# Reading a nanobody interface on a HINT domain-containing protein

The target was a polymorphic toxin-type HINT domain-containing protein from Actinomycetes.

Target sequence: VDAADLRAGQWLRTSAGTHVQISATRQWTEPAQVHNLTIDDIHTYYVVAGNTPVLVHNCTTDLYRVSPIDRGSSELDHGLDPRNHPLDFDEGLDGSAYFGNRARVEDYASQHRDSHGQGFKVAVPTKWLRKNNIEPIEDFLNEGAVEYAIPSHLFDEFNTFPRTPWKPGGA

Starting nanobody, numbered sequentially rather than by an antibody scheme: QVQLVESGGGLVQAGGSLRLSCAASGFTVSRYIIAWYRQAPGKEREWVAAIYPTGGFRKYADSVKGRFTISRDNAKNTVYLQMNSLKPEDTAVYYCYVKIKNEYWGQGTQVTVSA

Predicted complex (target, then binder):
């Protein structure tokens, strides 16, 4: 359950394995790091269940990509274009644009500096990924790295999610 | 059911070539990272090569770079390992591997390189 979908009366499982009931929800800017994992792609919210703040996972997942160099900044500026992602089983083209978490795309970009240029990330609602059965593909050769395949029939909706520039190896 | 079946192993003299095949069923090879591993007698299983969905991106262990080429034929749902300039230290059972939710291994194919 995404943090944005939480409502008073619902039950949460705590990290200690107990259950607490949500008594109210509030949104505020989070200034602090969490201790469970060092993951750049997770945004964390607290909700209050009675007098107990309960840590919940964020409502978005950051998906990263570096564009082929001949596309310039077009994918950052205008979003994904289905014409760049044809469906052709004989050529191994599945009609999808591939993204990854930061770890996967850092690895990819380091080996493709001459062929790929503009990096960017997309803040994708985590619920949207689950609804569309877009599951992470684990990169078992790079611990913590995953890929996501975004099929072209979903590009119209995917392109509405926030995109920001991102540079591999930097900020 | 996800299945991986390796073939193409055998005995070859040093300097020779072999092509291994990994026929997959129950999933589409172009949508997942597919890897070859090998295990020599008395050693731990080690990674050899991988092919990624994105752009046919390929990775190789340092010991095989320039000699081995991983590829796939999506119409046949099959991944290949072309092994050239074989050395006796390439002697091993070669396994095809994919991780979807679970790990899946083939049963392996023996490659023996004689001096």
């Amino acid at each position: 359950v995404d943090a944005a979908d939480l409502r008073a009366g619902q039950w949460l499982r705590t990290s200690a394995g107990t259950h607490v009931q949500i008594s109210a929800t509030r949104q505020w800017t989070e200034p602090a790091q969490v201790h469970n994992l060092t993951i750049d792609d997770i945004h964390t919210y607290y909700v209050v269940a009675g007098n107990t703040p309960v840590l919940v996972h964020n409502c978005t997942t950051d998906l990263y990509r570096v564009s082929p160099i001949d596309r310039g900044s077009s994918e950052l500026d205008h979003g994904l274009d289905p014409r760049n992602h044809p469906l052709d089983f004989d050529e191994g083209l599945d009609g999808s644009a591939y993204f990854g978490n930061r770890a996967r795309v850092e690895d990819y970009a380091s080996q493709h500096r001459d062929s790929h240029g503009q990096g960017f990330k997309v803040a994708v609602p985590t619920k949207w990924l689950r609804k569309n059965n877009i599951e992470p593909i684990e990169d078992f050769l790079n611990e913590g790295a995953v890929e996501y395949a975004i099929p072209s029939h979903l590009f119209d909706e995917f392109n509405t999610f926030p995109r920001t520039p991102w540079k591999p190896g930097g900020a | 059911q996800v299945q991986l079946v390796e073939s193409g192993g055998g005995l070859v003299q040093a300097g020779g070539s072999l092509r291994l095949s990994c026929a997959a069923s129950g999933f589409t090879v172009s949508r997942y990272i597919i890897a070859w591993y090998r295990q020599a007698p008395g050693k731990e299983r080690e990674w050899v090569a991988a092919i990624y969905p994105t752009g046919g991106f390929r990775k190789y262990a340092d010991s095989v770079k320039g000699r081995f080429t991983i590829s796939r034929d999506n119409a046949k749902n099959t991944v290949y390992l072309q092994m050239n300039s074989l050395k006796p230290e390439d002697t091993a059972v070669y396994y095809c591997y994919v991780k979807i939710k679970n790990e899946y291994w083939g049963q392996g194919t023996q490659v023996t390189v004689s001096a």

All structures and outcomes described here are a model's predictions, and none has been checked by experiment.

## CDR2 and CDR1 at positions 55 and 33

The first candidate, G55E in CDR2, scored above the starting design and became the reference, the design on which further edits were made and judged. The binder's Gly55 had no lasting contact with the target, whereas Glu55 formed a salt bridge with target Arg71. Adding a charged partner plausibly helped, although other contacts shifted too: binder Thr54 gained a hydrogen bond to target Glu147, and binder Lys99 lost its salt bridge to target Glu138.

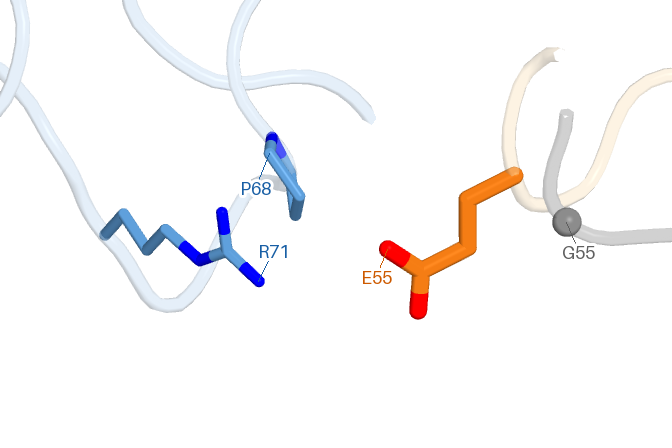
G55E beside target Pro68 and Arg71, with the old residue in gray, the new side chain in orange and target residues in blue. Each close-up shows one of several predicted models, with close polar atoms joined by dashes; some don't hold up in repeat predictions, and the text doesn't count them.

I33V, in CDR1, left predicted binding about the same, and the reference kept Ile33. Isoleucine lay against Asp139 and Phe140 in a target loop, while the shorter valine reached only Phe140. Binder Lys99 regained its salt bridge to target Glu138, so the lost contact may have been either minor or offset.

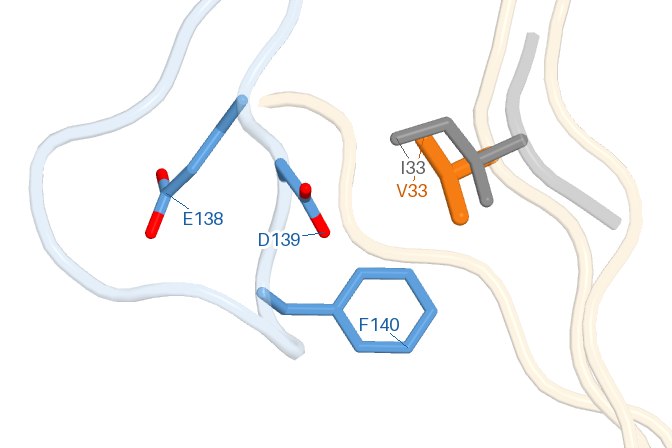
I33V beside target Glu138, Asp139 and Phe140.

## CDR2 against the target helix

With F57L, predicted binding was weaker than the reference's, and the edit was dropped. The binder's Phe57 ring had spread across target Arg104, Asp107, Tyr108 and Gln111. Leucine retained only Arg104 and Tyr108, apparently giving up surface contact without offering a new interaction.

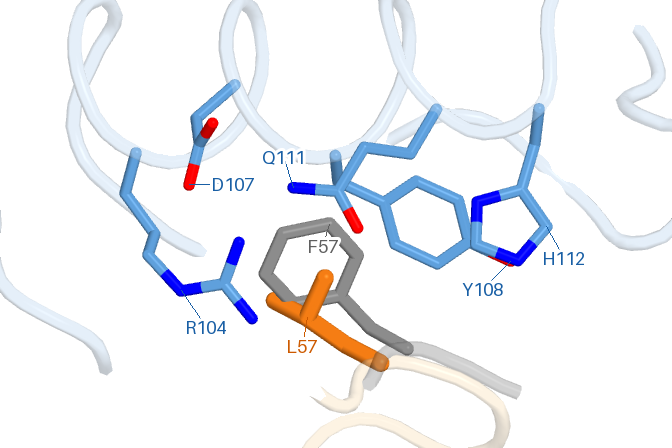
F57L with target Arg104, Asp107, Tyr108, Gln111 and His112.

F57D made the nanobody more likely to bind, by the model, and joined G55E in the reference. In place of the ring's broad contact, Asp57 formed a salt bridge with target Arg104 and rested against Tyr108 and His112. Elsewhere, binder Lys99 recovered its salt bridge to target Glu138, while binder Thr54 lost a hydrogen bond to target Arg104. Leucine and aspartate are both smaller than phenylalanine, so their opposite outcomes suggest that charge made the difference.

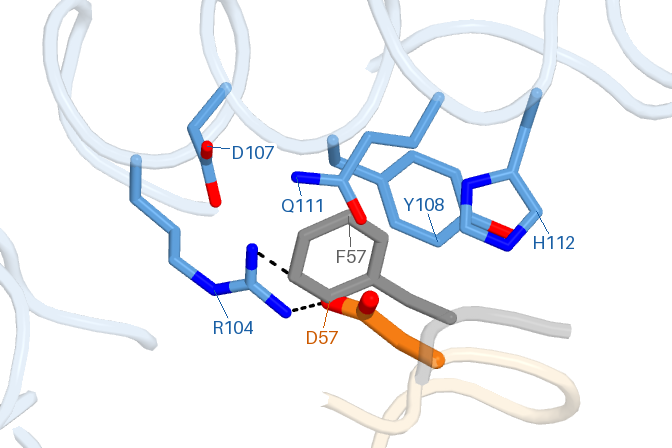
F57D with target Arg104, Asp107, Tyr108, Gln111 and His112.

## The CDR2 tip between helix and strands

The T54L candidate scored far above the reference and replaced it. Thr54 had touched target Tyr108 and hydrogen-bonded to Glu147. Leu54 nestled among the target's Tyr98, Phe99, Tyr108 and Glu147, with its backbone supplying a hydrogen bond to Glu147. The likely advantage was burying a larger nonpolar side chain among aromatic residues while keeping a polar link. Binder Glu55 also gained a salt bridge to target Arg65 and contact with Tyr108, and binder Ile33 reached target Ile137.

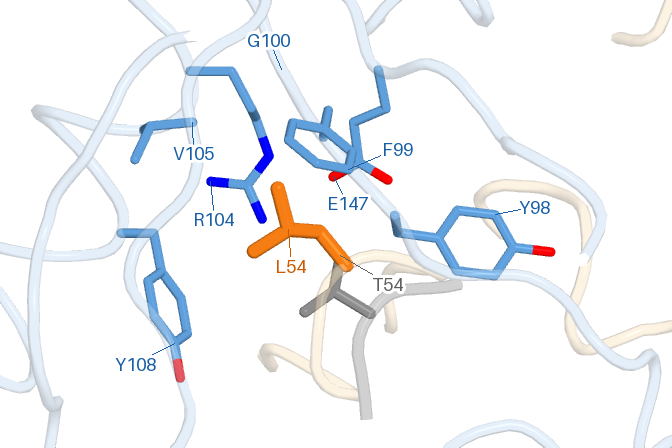
T54L among target Tyr98, Phe99, Tyr108 and Glu147.

E55D scored about level with the reference and was not kept. The shorter acid gave up Glu55's salt bridge to target Arg65, but stayed against target Tyr108 and added a hydrogen bond to it. Binder Leu54 also lost contact with target Phe99. One polar interaction seemed able to stand in for another, so the Arg65 bridge did not look essential.

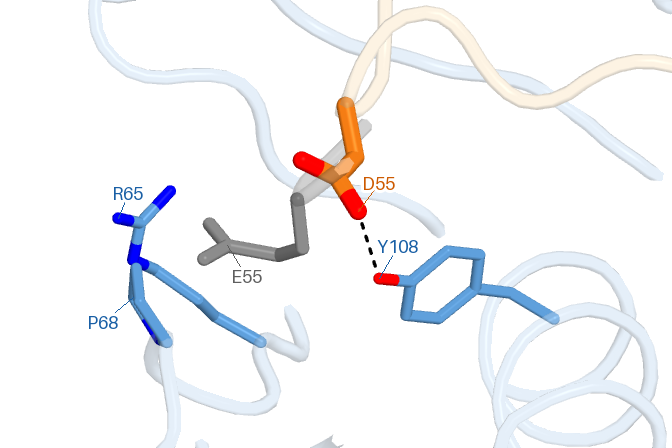
E55D near target Arg65, Pro68 and Tyr108.

L54G made predicted binding far weaker, and Leu54 stayed. Having no side chain, glycine only grazed target Tyr98, losing leucine's other contacts and the backbone hydrogen bond to target Glu147. Binder Ile33 and Glu55 also parted from target Ile137 and Tyr108, respectively, suggesting that leucine helped seat more than its own position.

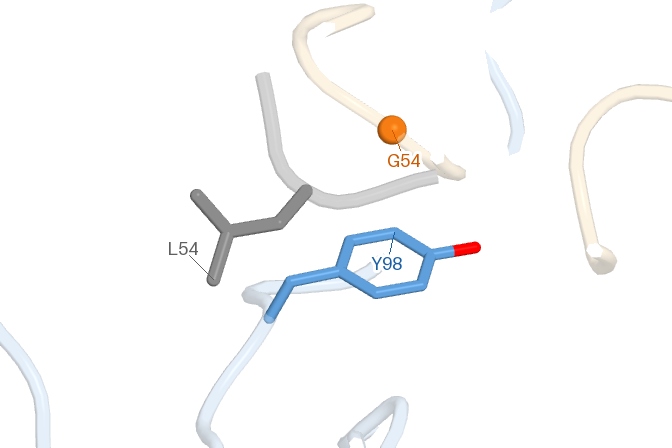
L54G near target Tyr98, with the old binder laid onto the new pose.

L54N scored far below the reference and was set aside. Asparagine still met target Tyr98 and Tyr108, but no longer Phe99 or Glu147, and binder Glu55 lost its hold on target Arg65 and Tyr108. Because asparagine is roughly leucine's shape but polar, the comparison points to a need for nonpolar character. An amide is costly to take out of water unless it finds hydrogen-bond partners.

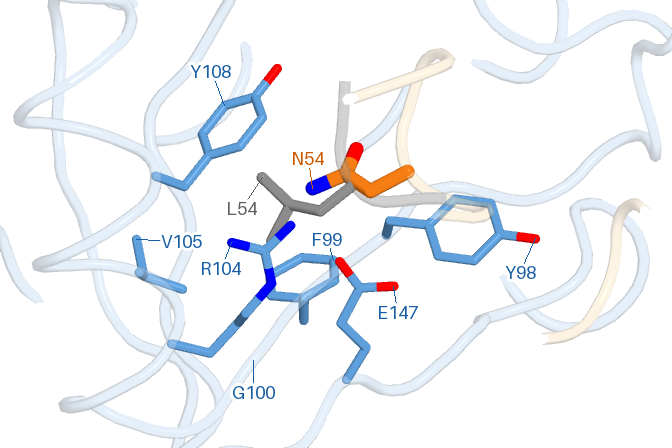
L54N among target Tyr98, Phe99, Tyr108 and Glu147.

The L54S candidate was far less likely to bind, by the model, so the reference stood. Serine hydrogen-bonded to target Glu147 but lost leucine's contacts with Tyr98, Phe99 and Tyr108. As with the original threonine, a bond to Glu147 was apparently no substitute for filling the space beside it.

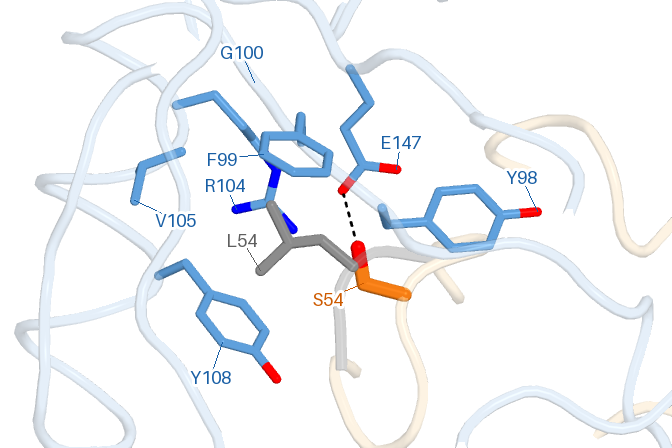
L54S among target Tyr98, Phe99, Tyr108 and Glu147.

## Tyrosines beside the target's Asp139 and Phe140

Y52L, in CDR2, scored below the reference and was discarded. Tyr52 had lain against target Arg104 and Asp139 and hydrogen-bonded to the latter, whereas leucine kept only Arg104. A new salt bridge from binder Lys59 to target Asp139 did not appear to compensate. This edit removed the ring and the hydroxyl together, so it could not show which mattered.

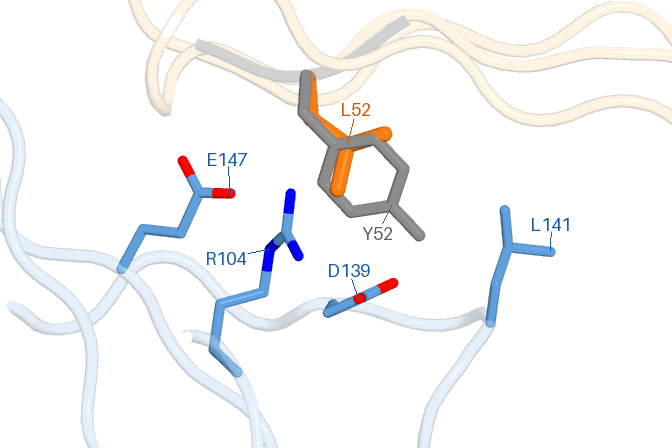
Y52L with target Arg104, Asp139, Leu141 and Glu147.

Predicted binding was essentially unchanged by Y52F, and the reference retained tyrosine. Phenylalanine lost the hydrogen bond but still spanned target Arg104 and Asp139. This suggested that the ring did most of the work. A hydrogen bond can add little when water serves its partners about as well.

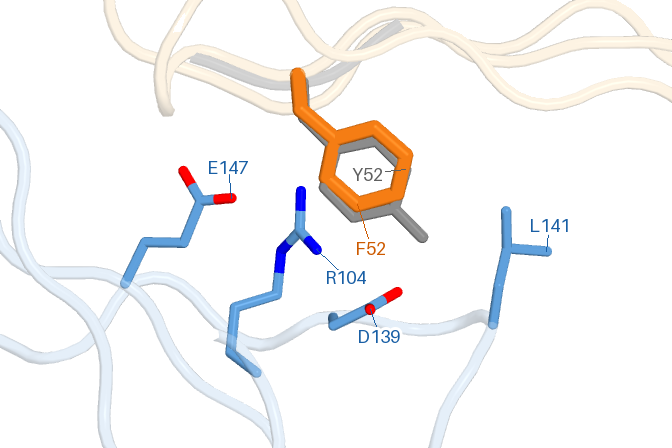
Y52F with target Arg104, Asp139, Leu141 and Glu147.

In CDR3, Y97F scored on a par with the reference and was not carried forward. Both rings leaned on target Phe140, so the hydroxyl of binder Tyr97 seemed dispensable.

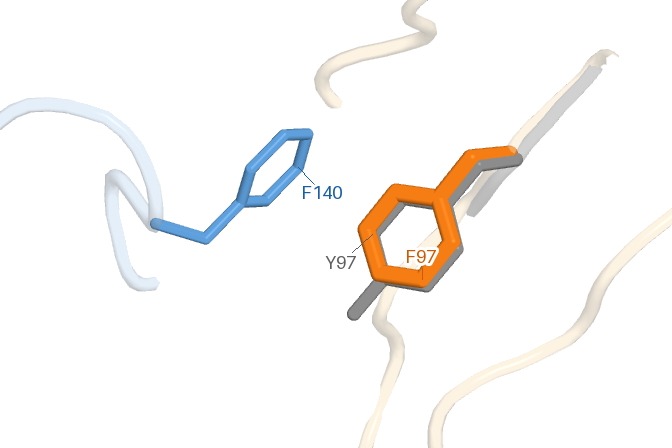
Y97F beside target Phe140.

Back in CDR2, Y52N left the nanobody less likely to bind, by the model, and Tyr52 remained. Asparagine made hydrogen bonds to target Asp139 and Glu147 but lost the ring's close fit against Arg104 and Asp139. Together with the leucine and phenylalanine candidates, this implied that a broad aromatic surface mattered more here than extra hydrogen bonding.

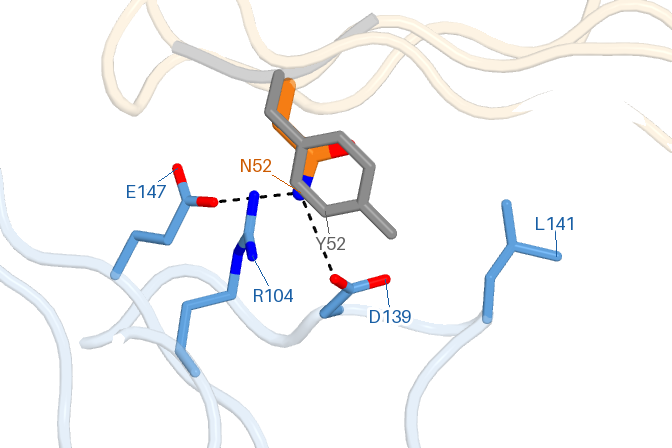
Y52N with target Arg104, Asp139, Leu141 and Glu147.

## The charged face of the target helix

D57F, which restored the starting residue with Leu54 now present, gave weaker predicted binding and was not adopted. Asp57 had paired with target Arg104 and touched Tyr108, although it also sat near the like-charged Asp107. Phenylalanine covered all of these plus target Gln111 and His112, but could form no salt bridge. The charge pair again seemed worth more than wider contact, even with possible repulsion nearby.

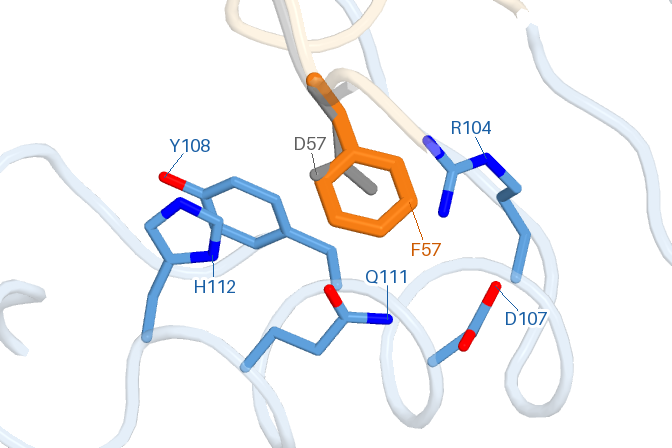
D57F with target Arg104, Asp107, Tyr108, Gln111 and His112.

## Small side chains in CDR1

A35S scored below the reference, which kept Ala35. The alanine methyl group had sat against target Phe140, while serine held no consistent contact with the target. A hydroxyl was probably a poor match for that nonpolar ring.

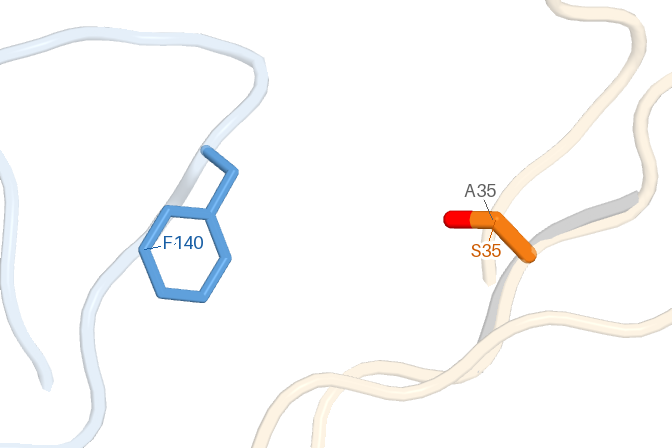
A35S beside target Phe140.

The S30G candidate was about as likely to bind as the reference, by the model, and Ser30 stayed. Serine had only brushed target Gly92, Asp94 and Tyr98, and glycine kept just a faint contact with Tyr98. There was presumably little to lose at this edge of the interface.

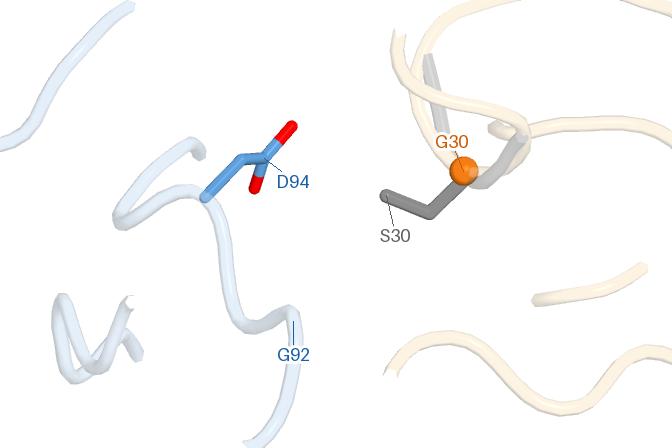
S30G near target Gly92 and Asp94.

## The backbone of the CDR2 tip

With L54P, predicted binding was far weaker, and the edit was rejected. Of leucine's target partners, proline kept only Tyr98. Its ring restricts the backbone and leaves no amide hydrogen to donate, which may explain the lost hydrogen bond to target Glu147. The salt bridges from binder Glu55 to target Arg65 and from binder Asp57 to target Arg104 also disappeared, consistent with a wider disturbance of the loop.

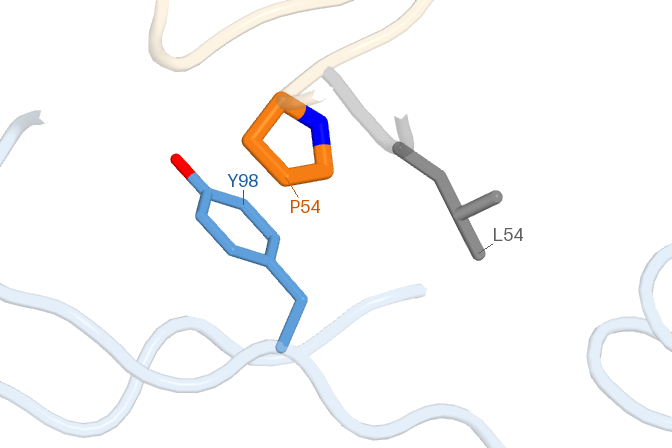
L54P near target Tyr98, with the old binder laid onto the new pose.

## The whole interface

The best design carried T54L/G55E/F57D and scored far above the starting nanobody, with a confidently predicted interface.

Final sequence: QVQLVESGGGLVQAGGSLRLSCAASGFTVSRYIIAWYRQAPGKEREWVAAIYPLEGDRKYADSVKGRFTISRDNAKNTVYLQMNSLKPEDTAVYYCYVKIKNEYWGQGTQVTVSA

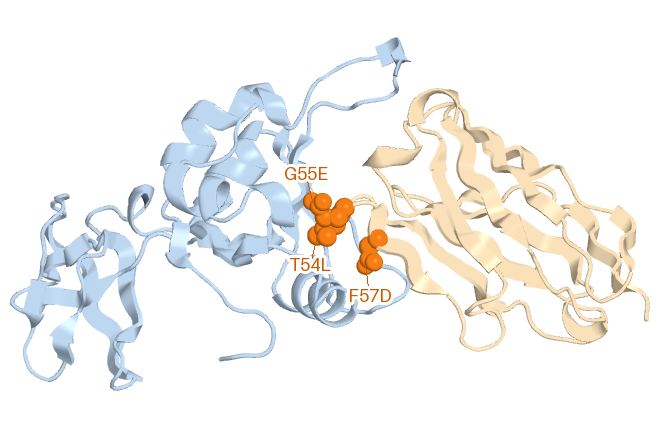
The final complex, with the target in pale blue, the binder in pale orange and the side chains changed by T54L/G55E/F57D as orange spheres.

The predictions favored a binder anchored by CDR2. Above all, they preferred leucine at position 54, with its nonpolar side chain among target Tyr98, Phe99 and Tyr108 and its backbone bonded to Glu147. Around it, they favored an acid of either length at binder position 55, aspartate at 57 to pair with target Arg104, and tyrosine or phenylalanine at 52 to span target Arg104 and Asp139.

A second patch centered on target Phe140. There the model preferred alanine to serine at binder position 35, and accepted isoleucine or valine at 33 and tyrosine or phenylalanine at 97.

The binder residues to avoid, by these predictions, were glycine, proline or a small polar side chain at 54, leucine or asparagine at 52, leucine or phenylalanine in place of aspartate at 57, and serine at 35.